An arginine projects from a helix of the target, a DUF4325 domain-containing protein from Paenibacillus, beside a hydrophobic patch and a short run of strand. A nanobody was modelled against this site and mutated in rounds, each compared with the best design so far, the baseline. Every structure and outcome here was computed, with no binding measurement behind it.

Target sequence: MVMIKVIDHVNQCYSNSDGDVIRVLIAEYLGKGQKVSVSFDKIDSVSTSFVNSAFIDLLEVYTFDMIRQLLGFTDSSKSINDLIKKRFSFEVNERNTLLNV

Starting nanobody: QVQLVESGGGLVQVGGSLRLSCVVSGSVSSLLIMGWYRQAPGKRREMVADIDSFGLANYAGSVKGRFTISRDNAKKTSYLQMNNVKPEDTGVYYCRLDGDDDYWGQGTQVTVSS

Computed backbone of the complex, before any changes:
Amino acid sequence: MVMIKVIDHVNQCYSNSDGDVIRVLIAEYLGKGQKVSVSFDKIDSVSTSFVNSAFIDLLEVYTFDMIRQLLGFTDSSKSINDLIKKRFSFEVNERNTLLNV
Amino acid sequence: QVQLVESGGGLVQVGGSLRLSCVVSGSVSSLLIMGWYRQAPGKRREMVADIDSFGLANYAGSVKGRFTISRDNAKKTSYLQMNNVKPEDTGVYYCRLDGDDDYWGQGTQVTVSS
Repeated sequence: MVMIKVIDHVNQCYSNSDGDVIRVLIAEYLGKGQKVSVSFDKIDSVSTSFVNSAFIDLLEVYTFDMIRQLLGFTDSSKSINDLIKKRFSFEVNERNTLLNV
Repeated sequence: QVQLVESGGGLVQVGGSLRLSCVVSGSVSSLLIMGWYRQAPGKRREMVADIDSFGLANYAGSVKGRFTISRDNAKKTSYLQMNNVKPEDTGVYYCRLDGDDDYWGQGTQVTVSS
């Protein structure tokens, strides 16, 4: 298992470009079938734009079943966890609805 | 050393409720998927429910709407709330952690009496 500390790669977690840095790192390991833990140590808050580009955009390449088996989070506050859950719950449900049409 | 300790098993009447807990002790690098599995005598071990690090849950069809899985990452604990239990819910319930490695608890007996 590989750990990615967000604080080691970005100064803030606000923009889509902040999230893109993290997504590229995650994707390198997911592409190899390797488990990844993303640490939010010393990160107080994140924006929806950051979550979208860092994590949600992985759904463009990987199924949620693969993402949930390989990607995890540590040292994250309740607010960060709740935002990630809300975003994935919405996007997974939306994609399932489109596939059933 | 990583250990998974189940608690909350026992005897419960049909239609009753029971809550199982699983505490992860020791050093783990990640808690990806926490789950509950069960095995009745003479049957294969089957998934009951799991919950990922995103907080999203999956359920076996036979328990959907009756059981609820949740997790508390700060306490490294998962919970299985069993409502409206049926005789077919009888078995040994095992907690599972899919993290750096695959960890299993020793199991706790749940017996549903009529």

Numbering runs sequentially along each chain, not by an antibody scheme. That arginine, target R68, initially formed salt bridges with nanobody D50 and D52 in CDR2. From the same loop, F54 and L56 lay against the hydrophobic patch, while CDR1 and CDR3 met target M1 and K35. Below, mutated residues are the nanobody's and their contact partners are the target's.

## Round 1: S30T and N58D

S30 in CDR1 rested against M1, and N58 in CDR2 grazed R68. Mutating both brought a large predicted loss. The variant had no reliable placement on the target, so contacts cannot explain why.

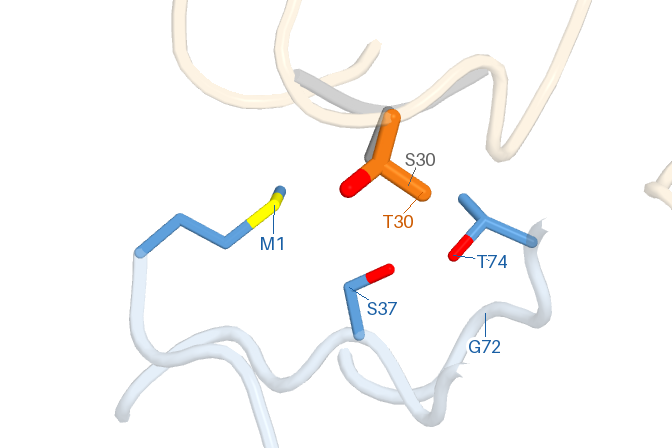
S30T laid onto the baseline pose near target M1, S37, G72 and T74, with the old side chain gray, the new one orange and target residues blue. Each close-up shows one of several predicted models, with close polar atoms joined by dashes; the text counts only contacts that most of the models share.

## Round 2: S30Y and G99S

S30 again started against M1, while G99 in CDR3 made a backbone hydrogen bond to K35. The pair outperformed the baseline in silico and was kept. Y30 reached beyond M1 to S37, G72 and T74, and S99 preserved the hydrogen bond. Either the broader contact or a less flexible CDR3 may have helped.

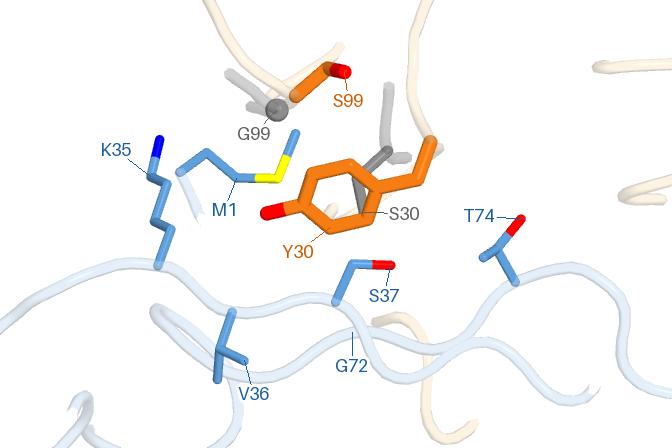
S30Y and G99S beside target M1, K35, S37, G72 and T74.

## Round 3: S29D, D52R and D98E

S29 skimmed M1 and T74, whereas D52 and D98 held salt bridges to R68 and K35, respectively. The variant underperformed badly in silico and had no dependable pose. Placing an arginine opposite R68 plausibly turned attraction into repulsion, though the other mutations may share responsibility.

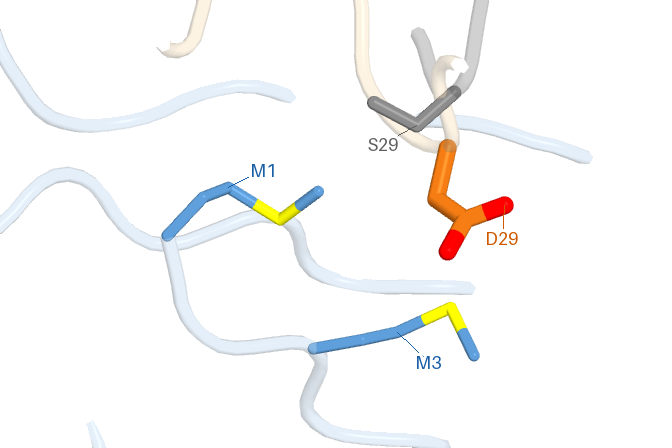
S29D near target M1 and M3.

## Round 4: F54L and D100I

F54 nestled among F64, I67, R68, L71, F73, I84 and F88, while D100 in CDR3 brushed M1. The predicted loss was large. I100 lay against M1, but L54 touched only F73, N81 and I84, and nanobody L56 lost F88 and S89. Leucine probably could not fill the space of the flat aromatic ring.

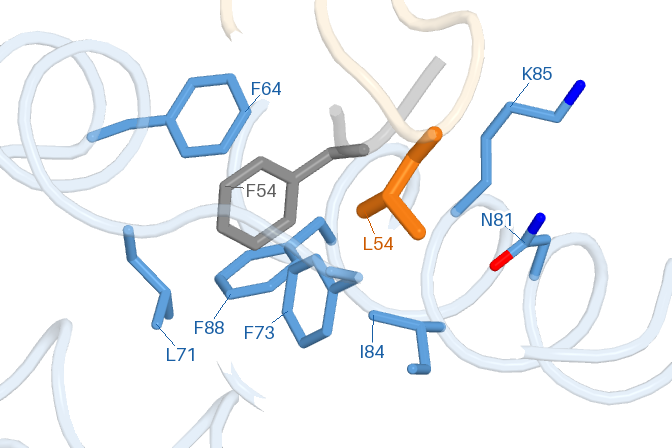
F54L among target F64, L71, F73, N81, I84 and F88.

## Round 5: F54L and D98E

Here the mutation of F54, in its hydrophobic pocket, accompanied a lengthening of D98, the partner of K35. This design fell far below the baseline in silico, with no trustworthy pose. Glutamate kept the charge, so poorer pocket filling or altered salt-bridge geometry seem likelier causes.

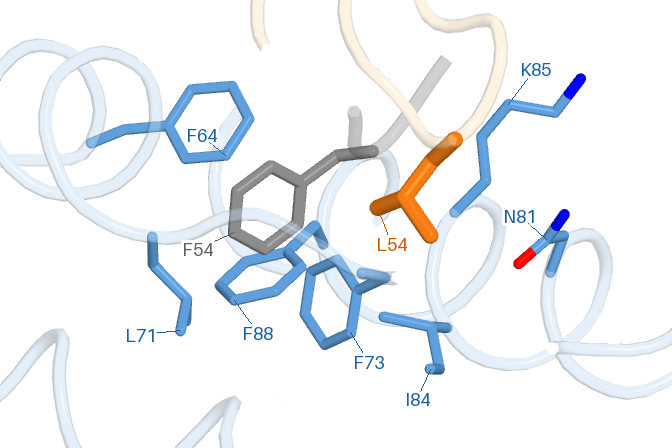
F54L with target F64, L71, F73, I84 and F88.

## Round 6: Y30F and F54I

Y30 covered M1, S37, G72 and T74, and F54 occupied the pocket. A predicted loss followed. F30 retained the tyrosine's contacts and added F73, but I54 sat against F73, N81, I84 and K85, away from F64 and F88. That shift makes isoleucine the likelier culprit.

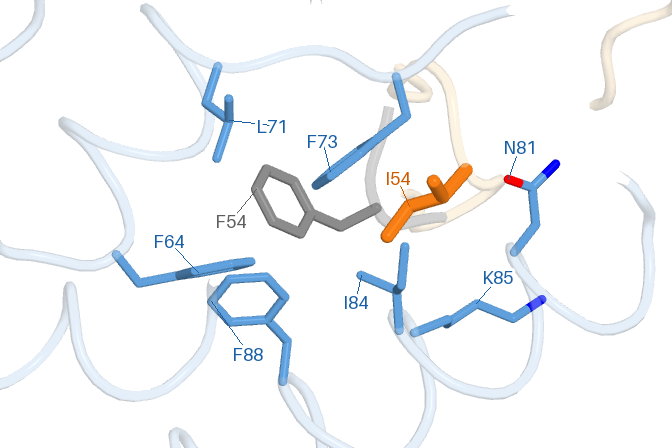
F54I amid target F64, F73, N81, I84, K85 and F88.

## Round 7: S53I and A57T

In CDR2, S53 lay against G72 and hydrogen-bonded to the backbone of F73, while A57 barely reached R68. The mutations produced a steep predicted loss and left the placement uncertain. Isoleucine has no hydroxyl for that bond and may have crowded the strand.

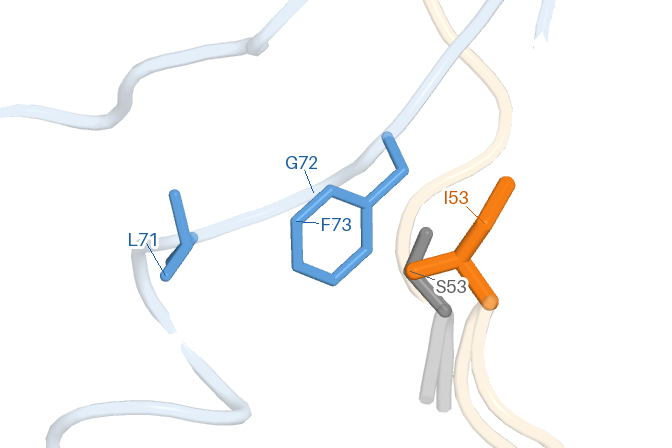
S53I laid onto the baseline pose beside target L71, G72 and F73.

## Round 8: L32A, I33L and D52N

L32 and I33 in CDR1 leaned on K35 and Q69, respectively, and D52 paired with R68. In silico, the variant underperformed by a wide margin. No credible pose emerged, but neutralizing D52 while trimming L32 may have weakened both charge pairing and packing.

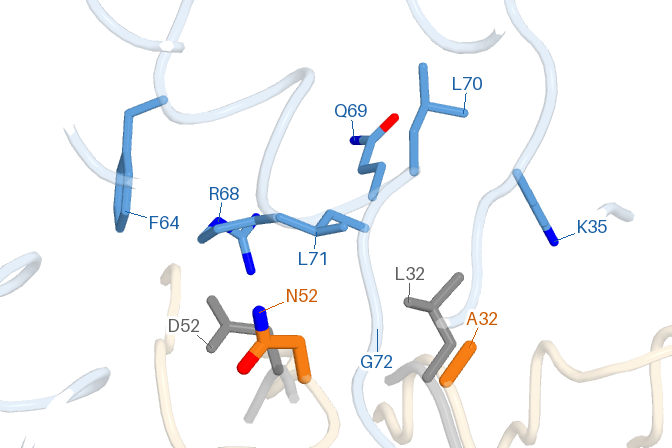
L32A and D52N near target K35, R68 and Q69.

## Round 9: F54V and D100S

F54 filled the pocket, and D100 only skirted M1. Their replacement underperformed in silico. S100 made glancing contact with M1 and K35, while V54 settled against F73, N81, I84 and K85. Like leucine and isoleucine, valine seemed unable to span the pocket to F64 and F88.

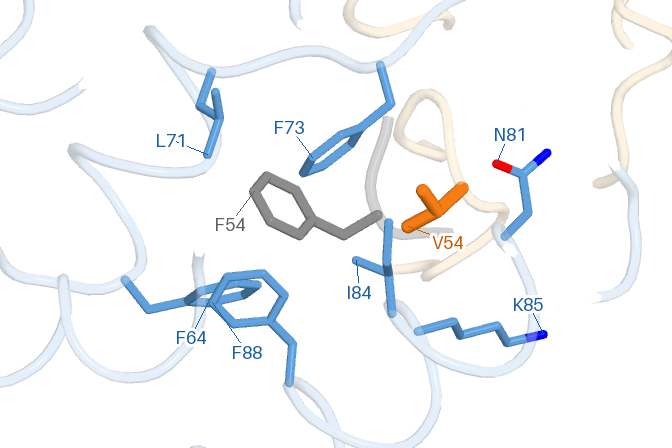
F54V near target F64, F73, N81, I84, K85 and F88.

## Round 10: Y30M, F54L and N58A

Y30 lay across M1 and the neighboring strands, F54 sat in the pocket, and N58 grazed R68. The result was a large predicted loss without a settled pose. This fitted the earlier F54 results, although the mutation was not isolated.

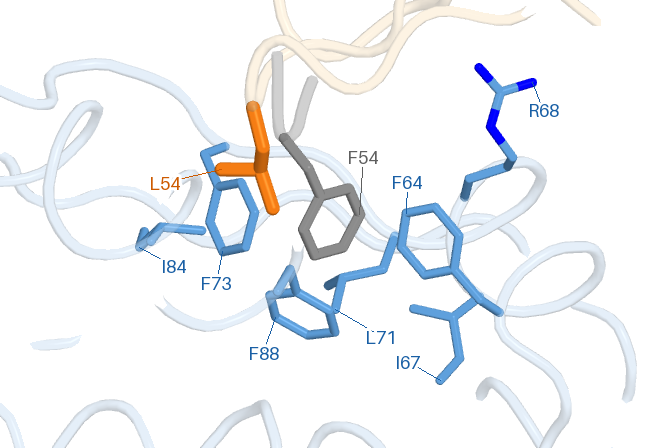
F54L laid onto the baseline pose among target F64, I67, L71, F73 and F88.

## Round 11: N58K and D100E

N58 and D100 were both marginal contacts, to R68 and M1, respectively. Mutating them gave a predicted gain, and both were carried forward. K58 formed a salt bridge with D65 and lay along R68, while E100 pressed against M1. The longer side chains may have reached enough new surface to offset the like charges of K58 and R68.

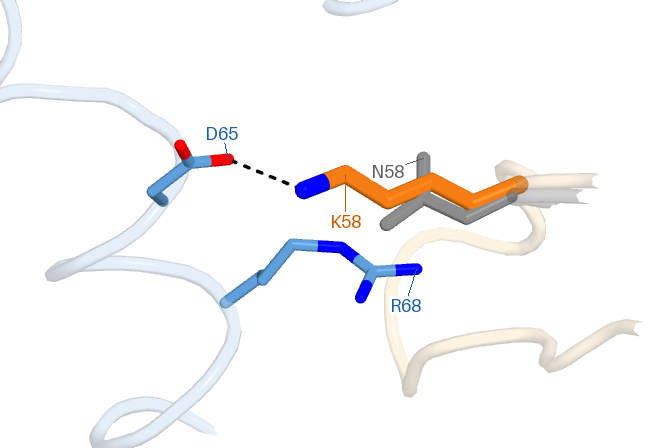
N58K beside target D65 and R68.

## Round 12: I51V and L56Y

In CDR2, I51 brushed R68, while L56 contacted F64, F88 and S89 and made a backbone hydrogen bond to R68. The variant underperformed heavily in silico. V51 changed little, and Y56 kept F64 and the hydrogen bond but lost F88 and S89. Nanobody S53 also switched its bond from F73 to L71, suggesting that the bulky ring displaced the loop.

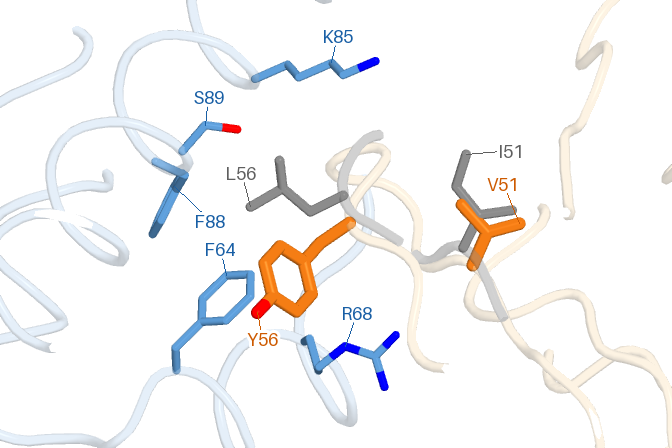
L56Y and I51V with target F64, R68, F88 and S89.

## Round 13: L32E and S53K

L32 touched K35 and L71, and S53 held the strand at G72 and F73. Charging both positions led to a large predicted loss, with no convincing placement. A long lysine probably suited the serine's close backbone contact poorly, and glutamate may have disrupted hydrophobic packing.

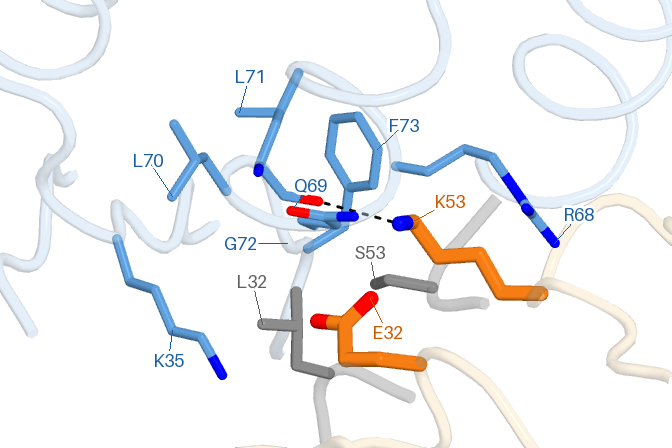
S53K and L32E near target K35, L71, G72 and F73.

## Round 14: I51Y, S53Y and F54M

I51 skimmed R68, S53 bonded to the F73 backbone, and F54 filled the pocket. This combination fared far worse in silico and could not be placed reliably. Adding bulky tyrosines while removing the pocket's ring may have distorted CDR2.

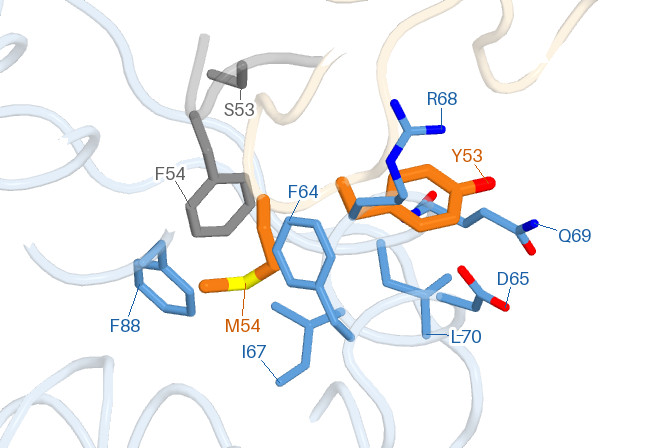
F54M and S53Y laid onto the baseline pose near target F64, I67, R68 and F88.

## Round 15: Y30G and K58D

Y30 rested on M1, S37 and G72, and K58 paired with D65 alongside R68. The outcome was a predicted loss. G30 barely met the target, while D58 gave up D65 for a salt bridge with R68. That arginine already had acidic partners, so another may have added little, though glycine could also have loosened CDR1.

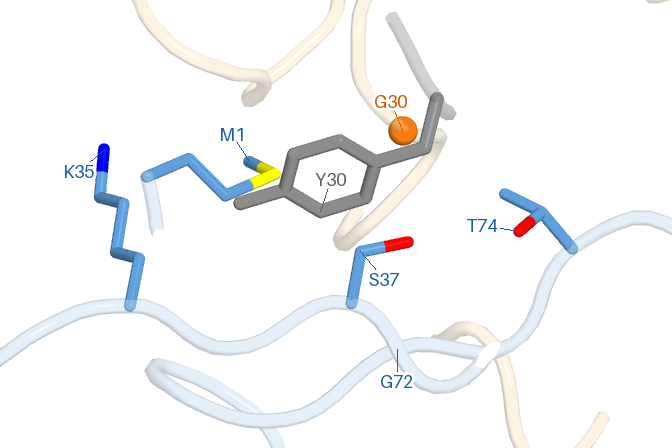
Y30G near target M1, S37, G72 and T74.

## Round 16: L32G and F54L

L32 lay against K35 and L71, and F54 was in its usual pocket. Together the mutations caused a large predicted loss. G32 made no lasting contact, L54 shifted toward N81 and K85, and nanobody L56 again lost F88 and S89. Packing apparently suffered in both loops.

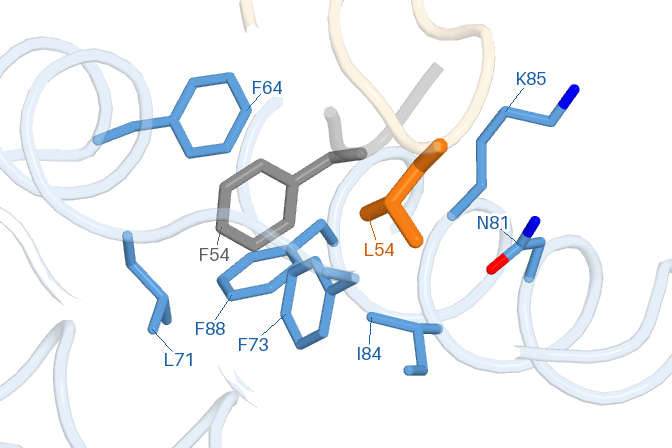
F54L among target F64, F73, N81, I84, K85 and F88.

## Round 17: L32K and G55L

L32 contacted K35 and L71, while G55 in CDR2 grazed K85. The design underperformed sharply in silico. K32 hydrogen-bonded to the Q69 backbone and L55 leaned on K85, yet K32 also put positive charge beside K35. That repulsion, or strain from replacing a loop glycine, may have outweighed the added contacts.

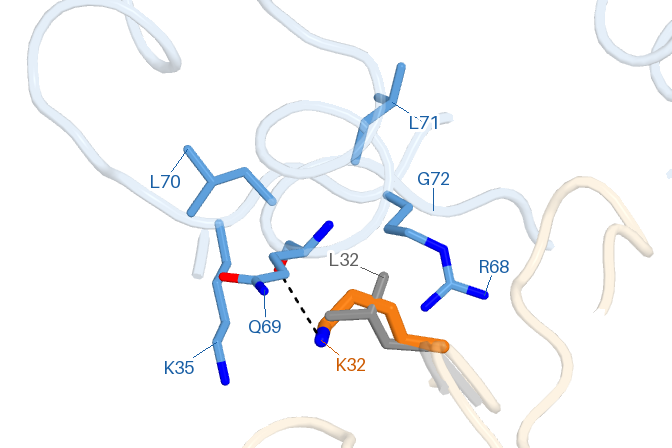
L32K beside target K35, Q69 and L71.

## Round 18: Y30S, D101G and D102E

Y30 covered M1, S37 and G72, whereas D101 and D102 in CDR3 had no persistent target contact. This variant outperformed the baseline in silico and replaced it. S30 touched only M1, which nanobody L32 also regained, and G101 and E102 stayed clear of the target. The contacts do not explain the gain, but the tyrosine was evidently dispensable here.

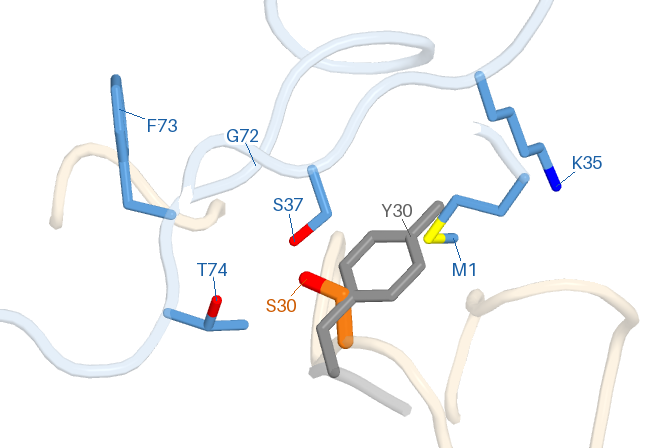
Y30S near target M1, S37, G72 and T74.

## Round 19: S53T and D98Y

S53 lay on G72 and bonded to the F73 backbone, and D98 formed its salt bridge with K35. A predicted loss resulted. T53 touched G72 and F73 without the hydrogen bond, while Y98 contacted K35 and bonded to the Q69 backbone. These contacts probably failed to repay the lost hydrogen bond and charge pair.

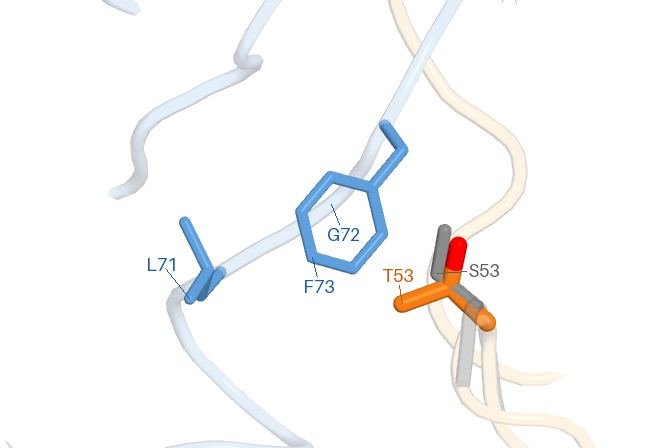
S53T beside target L71, G72 and F73.

## The design as a whole

The best design came from round 18 and far outperformed the start in silico, with a confidently modelled interface. It carried N58K, G99S, D100E, D101G and D102E, with position 30 back at serine.

Final nanobody: QVQLVESGGGLVQVGGSLRLSCVVSGSVSSLLIMGWYRQAPGKRREMVADIDSFGLAKYAGSVKGRFTISRDNAKKTSYLQMNNVKPEDTGVYYCRLDSEGEYWGQGTQVTVSS

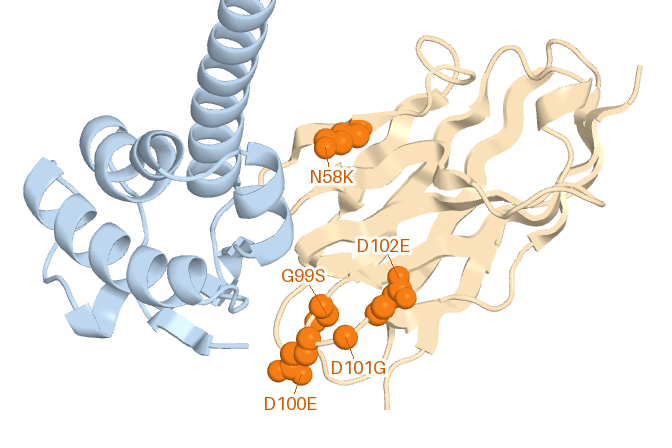
The final complex, with the target pale blue, the nanobody pale orange and side chains that differ from the start as orange spheres.

Because mutations always came in groups, preferences at single positions remain inferences. The predictions favor a CDR2 with phenylalanine at 54 in the pocket lined by target F64, I67, L71, F73 and F88, and leucine at 56 beside it. They favor a small serine at 53 bonding to the target strand, aspartates at 50 and 52 facing R68, and lysine at 58 reaching D65.

Around target K35, they favor leucine at 32, aspartate at 98 and a backbone hydrogen bond from 99, with glutamate at 100 against M1. Position 30 appears comparatively tolerant. They disfavor nonaromatic residues at 54, added bulk at 53 or 56, a shrunken or charged residue at 32, and removal of the acidic partners of R68 and K35.